# A nanobody against the arginine-bearing face of a Fictibacillus monooxygenase

An arginine stood out from a helix on the target, an antibiotic biosynthesis monooxygenase from Fictibacillus. Around it lay lysine, glutamate and a stretch of hydrophobic side chains that ran onto the neighbouring strands. The binder was a 117-residue nanobody (VHH).

Target sequence: MENITITAILKAVKGKEDELKKVLLDVIKPSRDEEGCIEYVLHESLEDHGVFVFYETWRDEAALTMHISSAHYQNYRKNSELLIQSRKVYRLKETNNEESKFL

Starting nanobody: QVQLVESGGGLVQPGGSLRLSCAASRSLSEFTRLGWYRQAPGKERESVASHDSDGDTFYADSVKGRFTISRDNAKNTVYLQMNSLKPEDTAVYYCTTTNDFKMERSWGQGTQVTVSS

Co-folded model of the target and the binder:
Amino acid sequence: MENITITAILKAVKGKEDELKKVLLDVIKPSRDEEGCIEYVLHESLEDHGVFVFYETWRDEAALTMHISSAHYQNYRKNSELLIQSRKVYRLKETNNEESKFL
Amino acid sequence: QVQLVESGGGLVQPGGSLRLSCAASRSLSEFTRLGWYRQAPGKERESVASHDSDGDTFYADSVKGRFTISRDNAKNTVYLQMNSLKPEDTAVYYCTTTNDFKMERSWGQGTQVTVSS
Repeated sequence: MENITITAILKAVKGKEDELKKVLLDVIKPSRDEEGCIEYVLHESLEDHGVFVFYETWRDEAALTMHISSAHYQNYRKNSELLIQSRKVYRLKETNNEESKFL
Repeated sequence: QVQLVESGGGLVQPGGSLRLSCAASRSLSEFTRLGWYRQAPGKERESVASHDSDGDTFYADSVKGRFTISRDNAKNTVYLQMNSLKPEDTAVYYCTTTNDFKMERSWGQGTQVTVSS
């Protein structure tokens, strides 16, 4: 089974950027400690202050479901809801990059 | 796929009250979060109140103590009771539902609340 890639893009409410960052940082370690977690990385936008991006890779669907069911995930969602202006989540599969080989 | 229909908006004077309703086309138990957002002219949409699946409620600092989110599972309806309304509460109010397991978020069409003398 292929790994599942998640990209989550969060934009903070104006003036709540530091508060949001703290909440997002707190979920990283417990997420990385999950057996099914392959990668869990938080980034900040260099250009758009208050935009944060999680890059996540999970072993399979069951691993992702366990993550979403976890206390640390649910606490992150609960504690961030009033700090975010928007949250967009993409569930991704890798595109076959070999299909566009034209020289 | 989920339809959300807001109602109860209108024009009200400062200090007045309104109750917003949001009828969902599916059982509220299917969602991990229920909430209300608002968007004032020229501003970005912001969260106002949320109600999670274990019964906890959360409020933006600007509305805390004045607004109350609630739900009626039998009617598949989410409410926002808004008391002590101020001109800065003027916005379009949107009902939203989230299912984190399906990566789904749904929005209603919005209902206008205008607080003006």

All structures and outcomes here were computed, and none was checked by experiment. Residues are numbered sequentially along each chain, without an antibody numbering scheme. Each variant was built on and compared with the parent, the leading design at that point, and its mutations were carried forward only where stated.

In the starting model, the target's Arg77 formed a salt bridge with the binder's Asp100 and lay near two like charges, the binder's Arg33 and Arg105. Aspartates 52, 54 and 56 in CDR2 paired with the target's Lys78. In CDR3, Phe101 rested against the target's Thr65 and Ile68, and Met103 against its Leu64 and Val89.

## The helical face and adjoining strands

The variant D54T/Y59D/T98V/M103V was predicted to bind worse than the starting design. The binder's Val103 kept the target's Val89 and reached Arg91, but gave up Leu64. Thr54 could not form a salt bridge with the target's Lys78, and the bridge from Asp52 also disappeared. Positions 59 and 98 made only glancing contact before and after. Either the shorter hydrophobic side chain or the lost charge pairs could have been responsible.

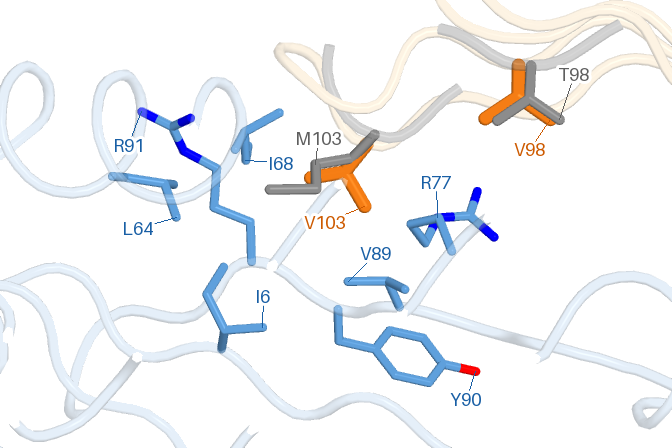
M103V and T98V near the target's Leu64, Arg77, Val89 and Arg91, with old side chains in gray, new ones in orange and target residues in blue. In every panel, a dashed line is a polar contact in that particular model; only those that persist from model to model count as bonds in the text.

With R33E/D56E/D100N/F101V, computed binding went down sharply, and the model found no reliable placement for the nanobody. The mutations removed the charge that paired the binder's Asp100 with the target's Arg77 and Arg87, along with the ring that covered Thr65 and Ile68. Glutamate at binder position 33 might have seemed a natural partner for Arg77, but its own effect could not be separated from the rest.

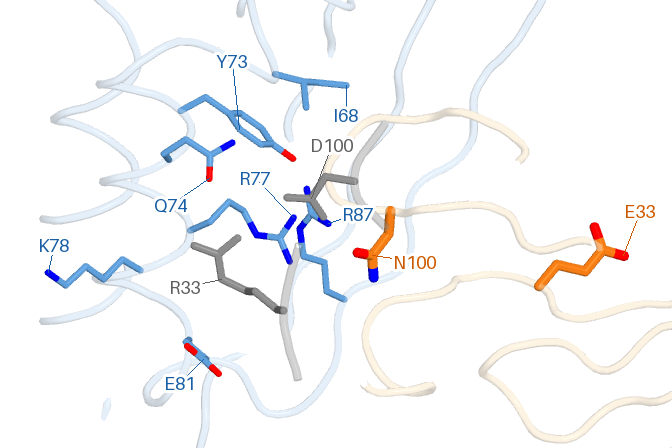
D100N and R33E beside the target's Tyr73, Arg77, Glu81 and Arg87.

The single mutation M103F raised computed binding and became the parent. Where methionine had touched the target's Leu64 and Val89, phenylalanine also reached Ile6, Ile68 and Arg91. A broad, rigid ring probably filled this largely hydrophobic patch between helix and strands better than a thin, flexible chain. Nearby, the binder's Arg33 and Asp100 gained hydrogen bonds to the target's Gln74, while Asp100 lost its bond to Tyr73.

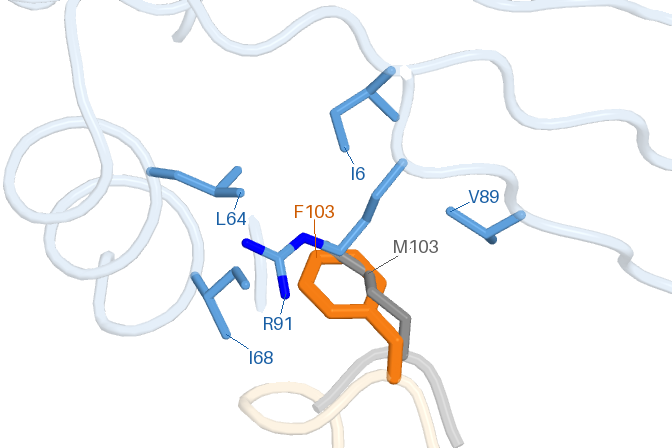
M103F among the target's Ile6, Leu64, Ile68, Val89 and Arg91.

## The edge of CDR2 and the CDR3 side chains

D54L lowered computed binding. In this parent the binder's Asp54 only grazed the target's Lys78, and leucine found no lasting partner. Elsewhere, hydrogen bonds from the binder's Arg33 and Tyr37 to the target's Gln74 and Glu81 were lost, as was the contact of Ser47 with Leu82, though Asp100 regained Tyr73. The cost may have come from a small shift across the interface, since little changed at position 54 itself.

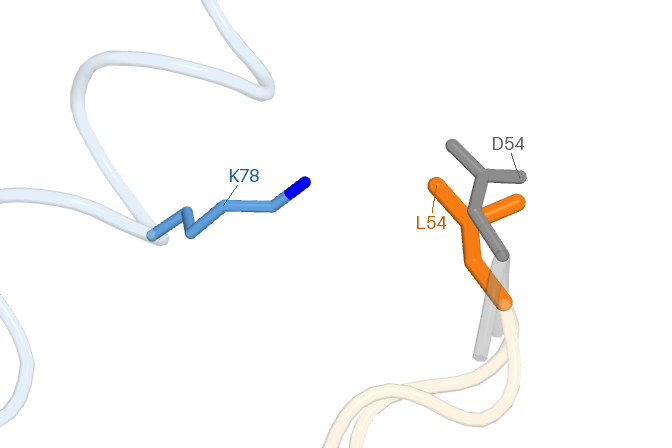
D54L near the target's Lys78.

F101T was predicted to bind far worse, and no dependable complex emerged. The binder's Phe101 had lain across the target's Thr65, Ile68 and Ser69. Threonine is too short to cover the same stretch of helix, which suggested that the ring helped hold CDR3 in place.

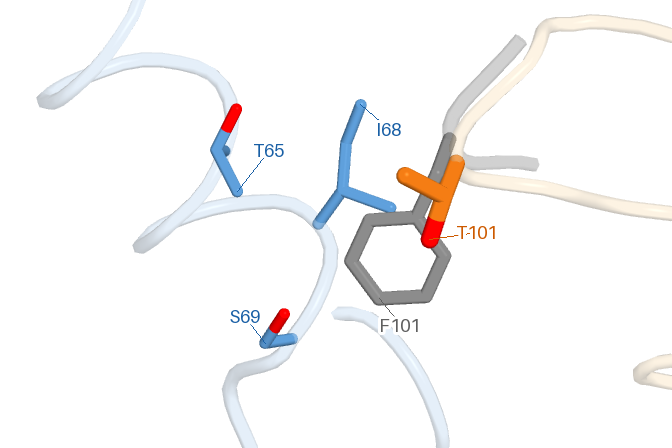
F101T beside the target's Thr65, Ile68 and Ser69.

For S50G/T98A/F103N/R105G, computed binding went down. The binder's Asn103 made a hydrogen bond to the backbone of the target's Val89 and still touched Arg91, but left Ile6, Leu64 and Ile68. Gly105 gave up both the salt bridge to the target's Glu81 and the like-charge approach to Arg77, while Gly50 and Ala98 lost contacts that had been faint anyway. New hydrogen bonds, including one from the binder's Phe101 backbone to Arg91, apparently did not repay the combined losses.

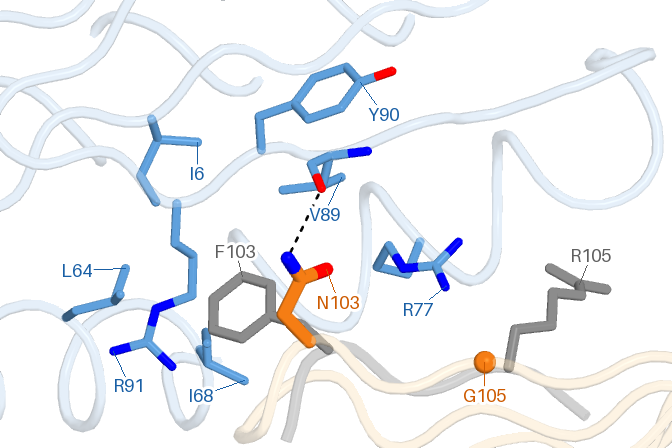
F103N and R105G with the target's Ile6, Leu64, Ile68, Arg77, Val89 and Arg91.

R33K/Y59L/D100F/F101P sent computed binding steeply down and left the docking uncertain. Lysine preserved the charge of the binder's Arg33, but not the flat guanidinium group of a residue that had met the target's Gln74, Arg77 and Glu81. Phe100 could not form a salt bridge with Arg77, and proline at 101 removed the aromatic ring while constraining the backbone. Any of these could have contributed.

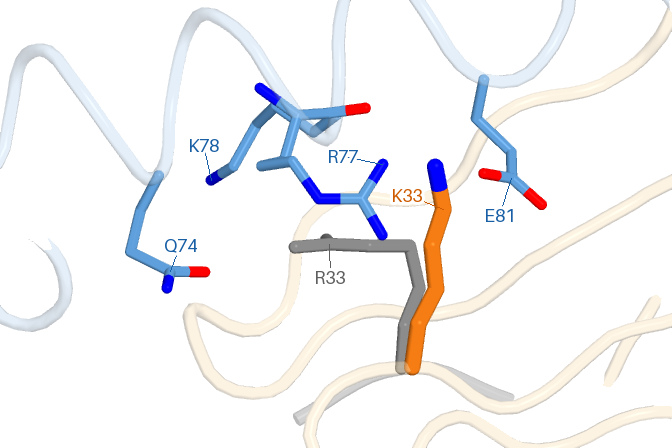
R33K, overlaid on the parent's pose, near the target's Gln74, Arg77, Lys78 and Glu81.

The variant F103Y was predicted to bind much worse. Tyrosine still touched the target's Ile6, Leu64, Ile68 and Arg91, though no longer Val89, and the binder's hydrogen bonds to Gln74 gave way to one between Asp100 and the target's Tyr73. These modest changes hardly explained so large a drop. One plausible reason was that the added hydroxyl fitted poorly in a hydrophobic patch, where it would shed water without gaining a partner.

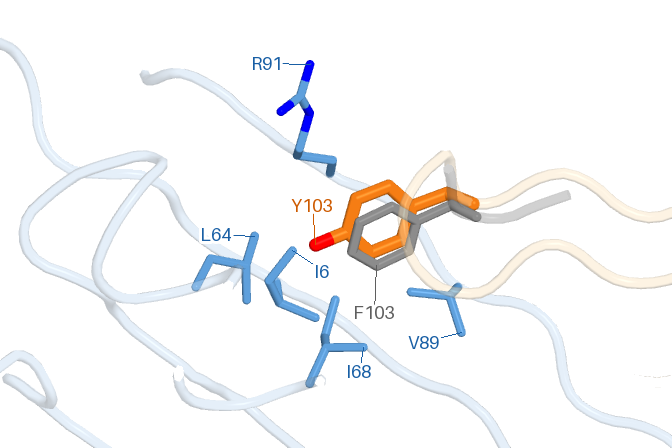
F103Y among the target's Ile6, Leu64, Ile68, Val89 and Arg91.

## Around the target's Arg77 and Lys78

Computed binding fell with R33Y. The binder's Tyr33 stayed against the target's Arg77 and removed the like-charge pairing, but lost the hydrogen bond to Gln74 and the contact with Glu81. The binder's Asp100 traded Gln74 for Tyr73 and Arg87, and Phe101 slipped off Ser69. Arginine's reach to its polar neighbours seemed to be worth more than relief from the repulsion.

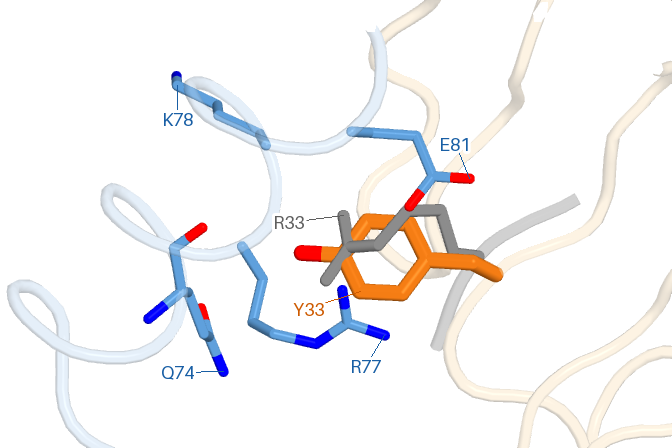
R33Y beside the target's Gln74, Arg77, Lys78 and Glu81.

S50Y/D56L/F58Y/F103G was predicted to bind far worse, and the nanobody settled in a different pose. In CDR2, Tyr50 met the target's Glu81, Leu56 exchanged the Lys78 salt bridge for contact with Gln74, and Tyr58 kept Lys78 but lost Leu82. The binder's Gly103, with no side chain to fill the hydrophobic patch, merely brushed the target's Arg87 and Lys88. The lost ring was a likely contributor, though the new pose blurred the role of each mutation.

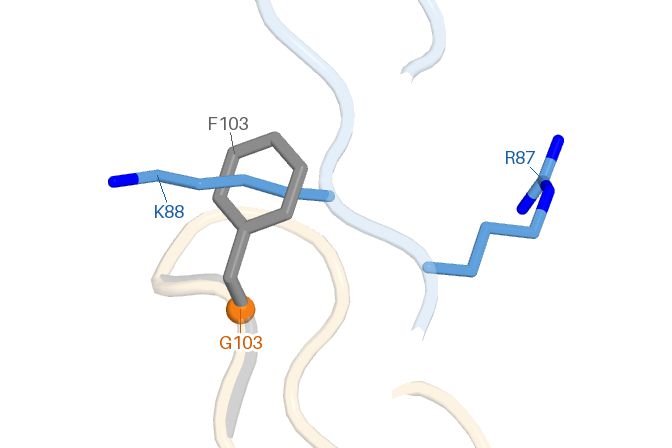
F103G near the target's Arg87 and Lys88, with the parent overlaid on the variant's pose.

Under F58L/F101H/F103Y/R105K, computed binding dropped heavily. The binder's Leu58 kept the contacts with the target's Lys78 and Leu82, but His101 held only Ile68, and Lys105 lost the salt bridge to Glu81. Tyr103 touched the same target residues as phenylalanine had, Val89 included. Since F103Y had been costly alone, it remained a suspect: touching the same residues need not mean suiting them.

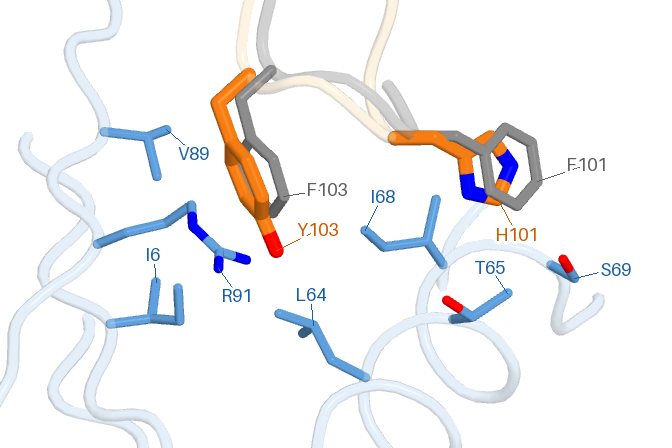
F103Y and F101H with the target's Ile6, Leu64, Thr65, Ile68, Ser69 and Val89.

The combination F58Y/Y59N/T98R/F103G was also predicted to bind much worse, with no trustworthy structure to inspect. Glycine again stripped the ring from binder position 103. Arginine at 98 added positive charge where threonine had just skimmed the target's Arg77, so repulsion may have compounded that loss. The effects of the CDR2 mutations could not be read.

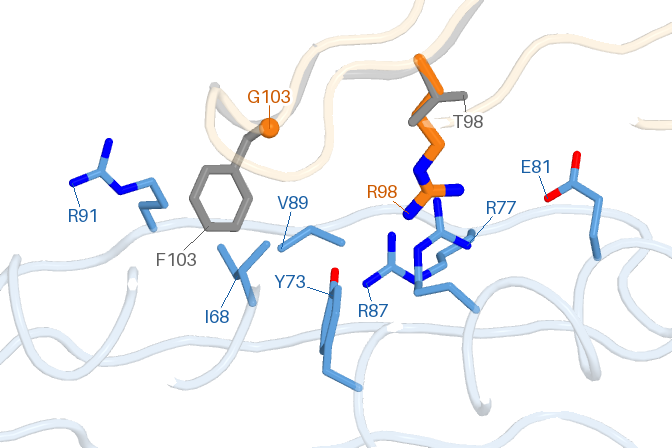
F103G and T98R, overlaid on the parent's pose, near the target's Ile68, Arg77, Arg87 and Val89.

D52E/Y59G/D100S/F101M brought a large fall in computed binding, and the model could not place the binder with confidence. Glu52 kept the charge that had paired with the target's Lys78, but Ser100 lacked the charge needed for Arg77, and Met101 replaced a flat ring with a flexible chain. Every variant that had altered binder positions 100 and 101 together had failed to dock convincingly, although none isolated position 100.

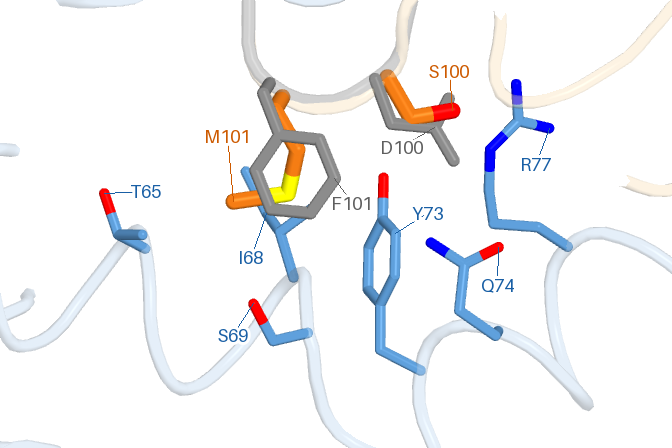
D100S and F101M, overlaid on the parent's pose, beside the target's Thr65, Ile68, Tyr73 and Arg77.

## From the hydrophobic patch to the charged helix

F103N on its own was predicted to bind far worse and yielded no credible pose. A small polar amide was presumably a poor substitute for the ring against the target's Ile6, Leu64, Ile68 and Val89. The same mutation had done less harm alongside S50G/T98A/R105G, a difference the available contacts did not explain.

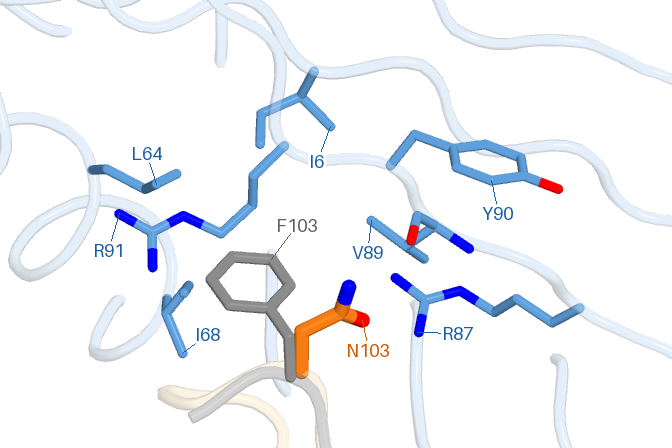
F103N, overlaid on the parent's pose, among the target's Ile6, Leu64, Ile68, Val89 and Arg91.

With F58L alone, computed binding went up, and this variant became the parent. The binder's Leu58 stayed against the target's Lys78 but no longer reached Leu82. The binder's Asp100 drew closer against Arg77, while its Asp61 lost a salt bridge to the target's Lys16. The contacts offered no clear reason for the gain, though a smaller side chain may have let the surfaces settle together. Its earlier appearance in a much poorer variant showed how companions can hide a useful mutation.

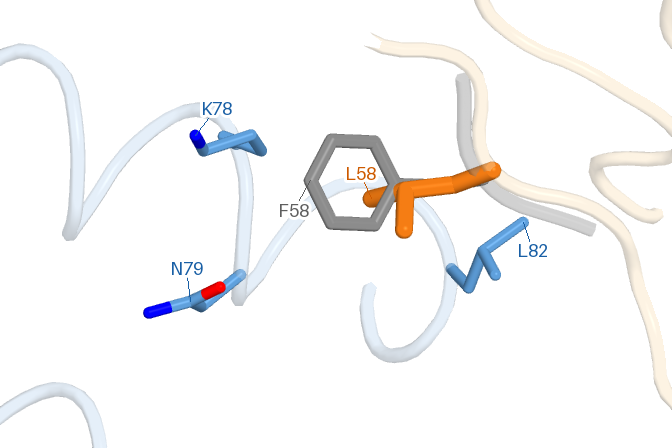
F58L near the target's Lys78, Asn79 and Leu82.

D54L/D56N/T98E/F101Y was predicted to bind better, and all four mutations passed into the new parent. The binder's Glu98 formed salt bridges with the target's Arg77 and Arg87, despite lying near Glu81. Leu54 now leaned on the target's Gln74, Asn56 touched Lys78 without the former salt bridge, and Tyr101 covered the same residues as phenylalanine. The target's Glu81 gained a salt bridge from the binder's Arg33, a hydrogen bond from Ser47 and contact with Ser50, while the hydrogen bonds to Gln74 were lost.

The new charge pairs were an appealing explanation, but no variant tested T98E alone. D54L had been unfavorable by itself in an earlier parent, so it either depended on context or was carried by the other mutations.

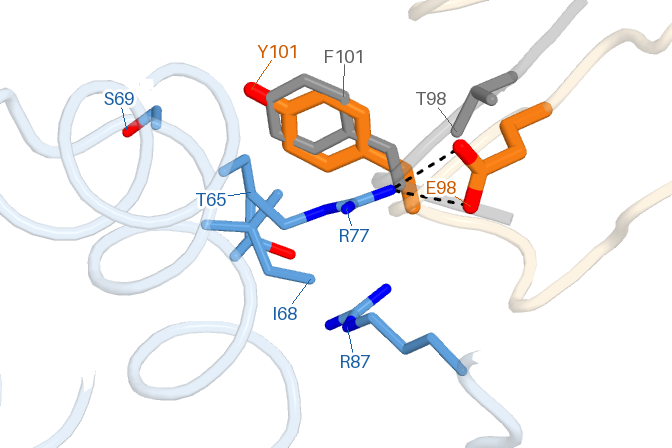
F101Y and T98E with the target's Thr65, Ile68, Ser69, Arg77 and Arg87.

The reversion Y101F left computed binding essentially unchanged, and the parent kept tyrosine. Phenylalanine retained the target's Thr65 and Ile68 and lost only Ser69. The ring therefore seemed to be what mattered at binder position 101, where a hydroxyl was tolerated, unlike at 103.

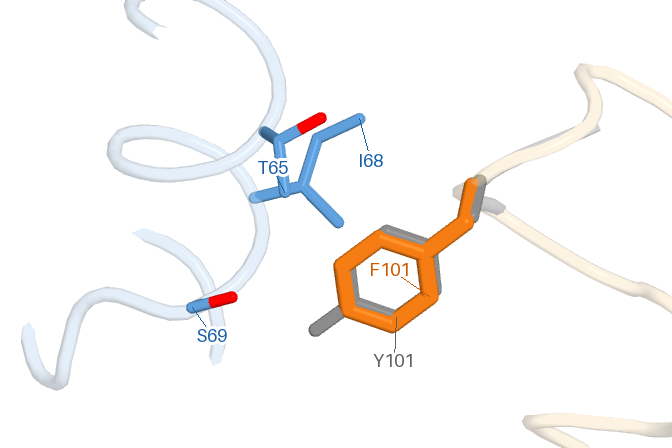
Y101F beside the target's Thr65, Ile68 and Ser69.

R33I was predicted to bind far worse, leaving no well-defined complex. The binder's Arg33 had lain along the target's Arg77 and formed a salt bridge with Glu81. Short, branched and nonpolar, isoleucine could supply neither that reach nor that charge. As with tyrosine, removing the like charge did not appear to make up for the lost polar contacts.

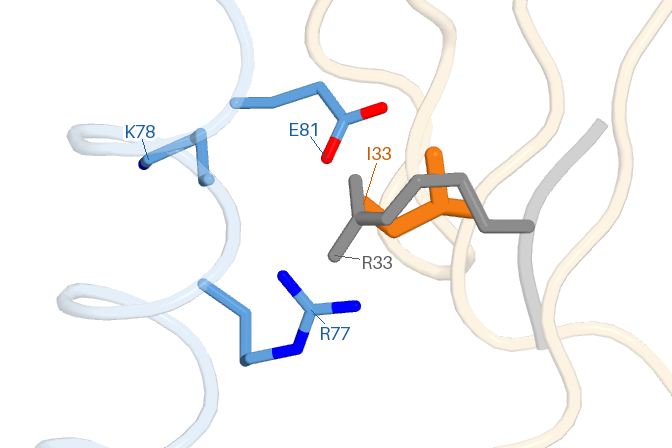
R33I near the target's Arg77, Lys78 and Glu81.

## The interface as a whole

The best design carried D54L/D56N/F58L/T98E/F101Y/M103F. It was predicted to bind far better than the starting nanobody, with a confidently modelled interface.

Final nanobody: QVQLVESGGGLVQPGGSLRLSCAASRSLSEFTRLGWYRQAPGKERESVASHDSLGNTLYADSVKGRFTISRDNAKNTVYLQMNSLKPEDTAVYYCTTENDYKFERSWGQGTQVTVSS

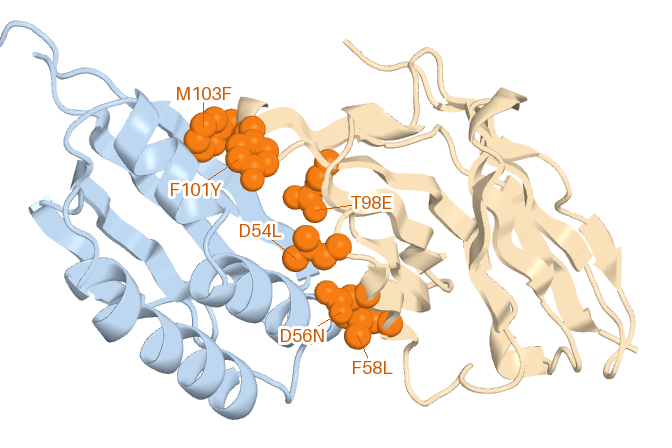
The whole final complex, with the target in pale blue, the binder in pale orange and side chains that differ from the start as orange spheres.

The predictions favored two aromatic side chains in CDR3. Binder position 103 did best with phenylalanine, set against the target's Ile6, Leu64, Ile68, Val89 and Arg91. Position 101 accepted phenylalanine or tyrosine over the target's Thr65 and Ile68.

Around the target's Arg77, the favored arrangement mixed charges: acidic residues at binder positions 98 and 100, whose individual contributions were not isolated, and arginine at 33, reaching Glu81. Framework residues completed this side, with Tyr37 and Ser47 hydrogen-bonded to the target's Glu81 and Glu44 to its Gln85. In CDR2, leucine was preferred to phenylalanine at 58, beside the target's Lys78, and the aspartates at 54 and 56 proved replaceable in combination with other mutations.

The models argued against small or polar side chains at binder position 103, even tyrosine, and against giving up the six-membered ring at 101. They also disfavored replacing Arg33 simply because it sat beside another arginine.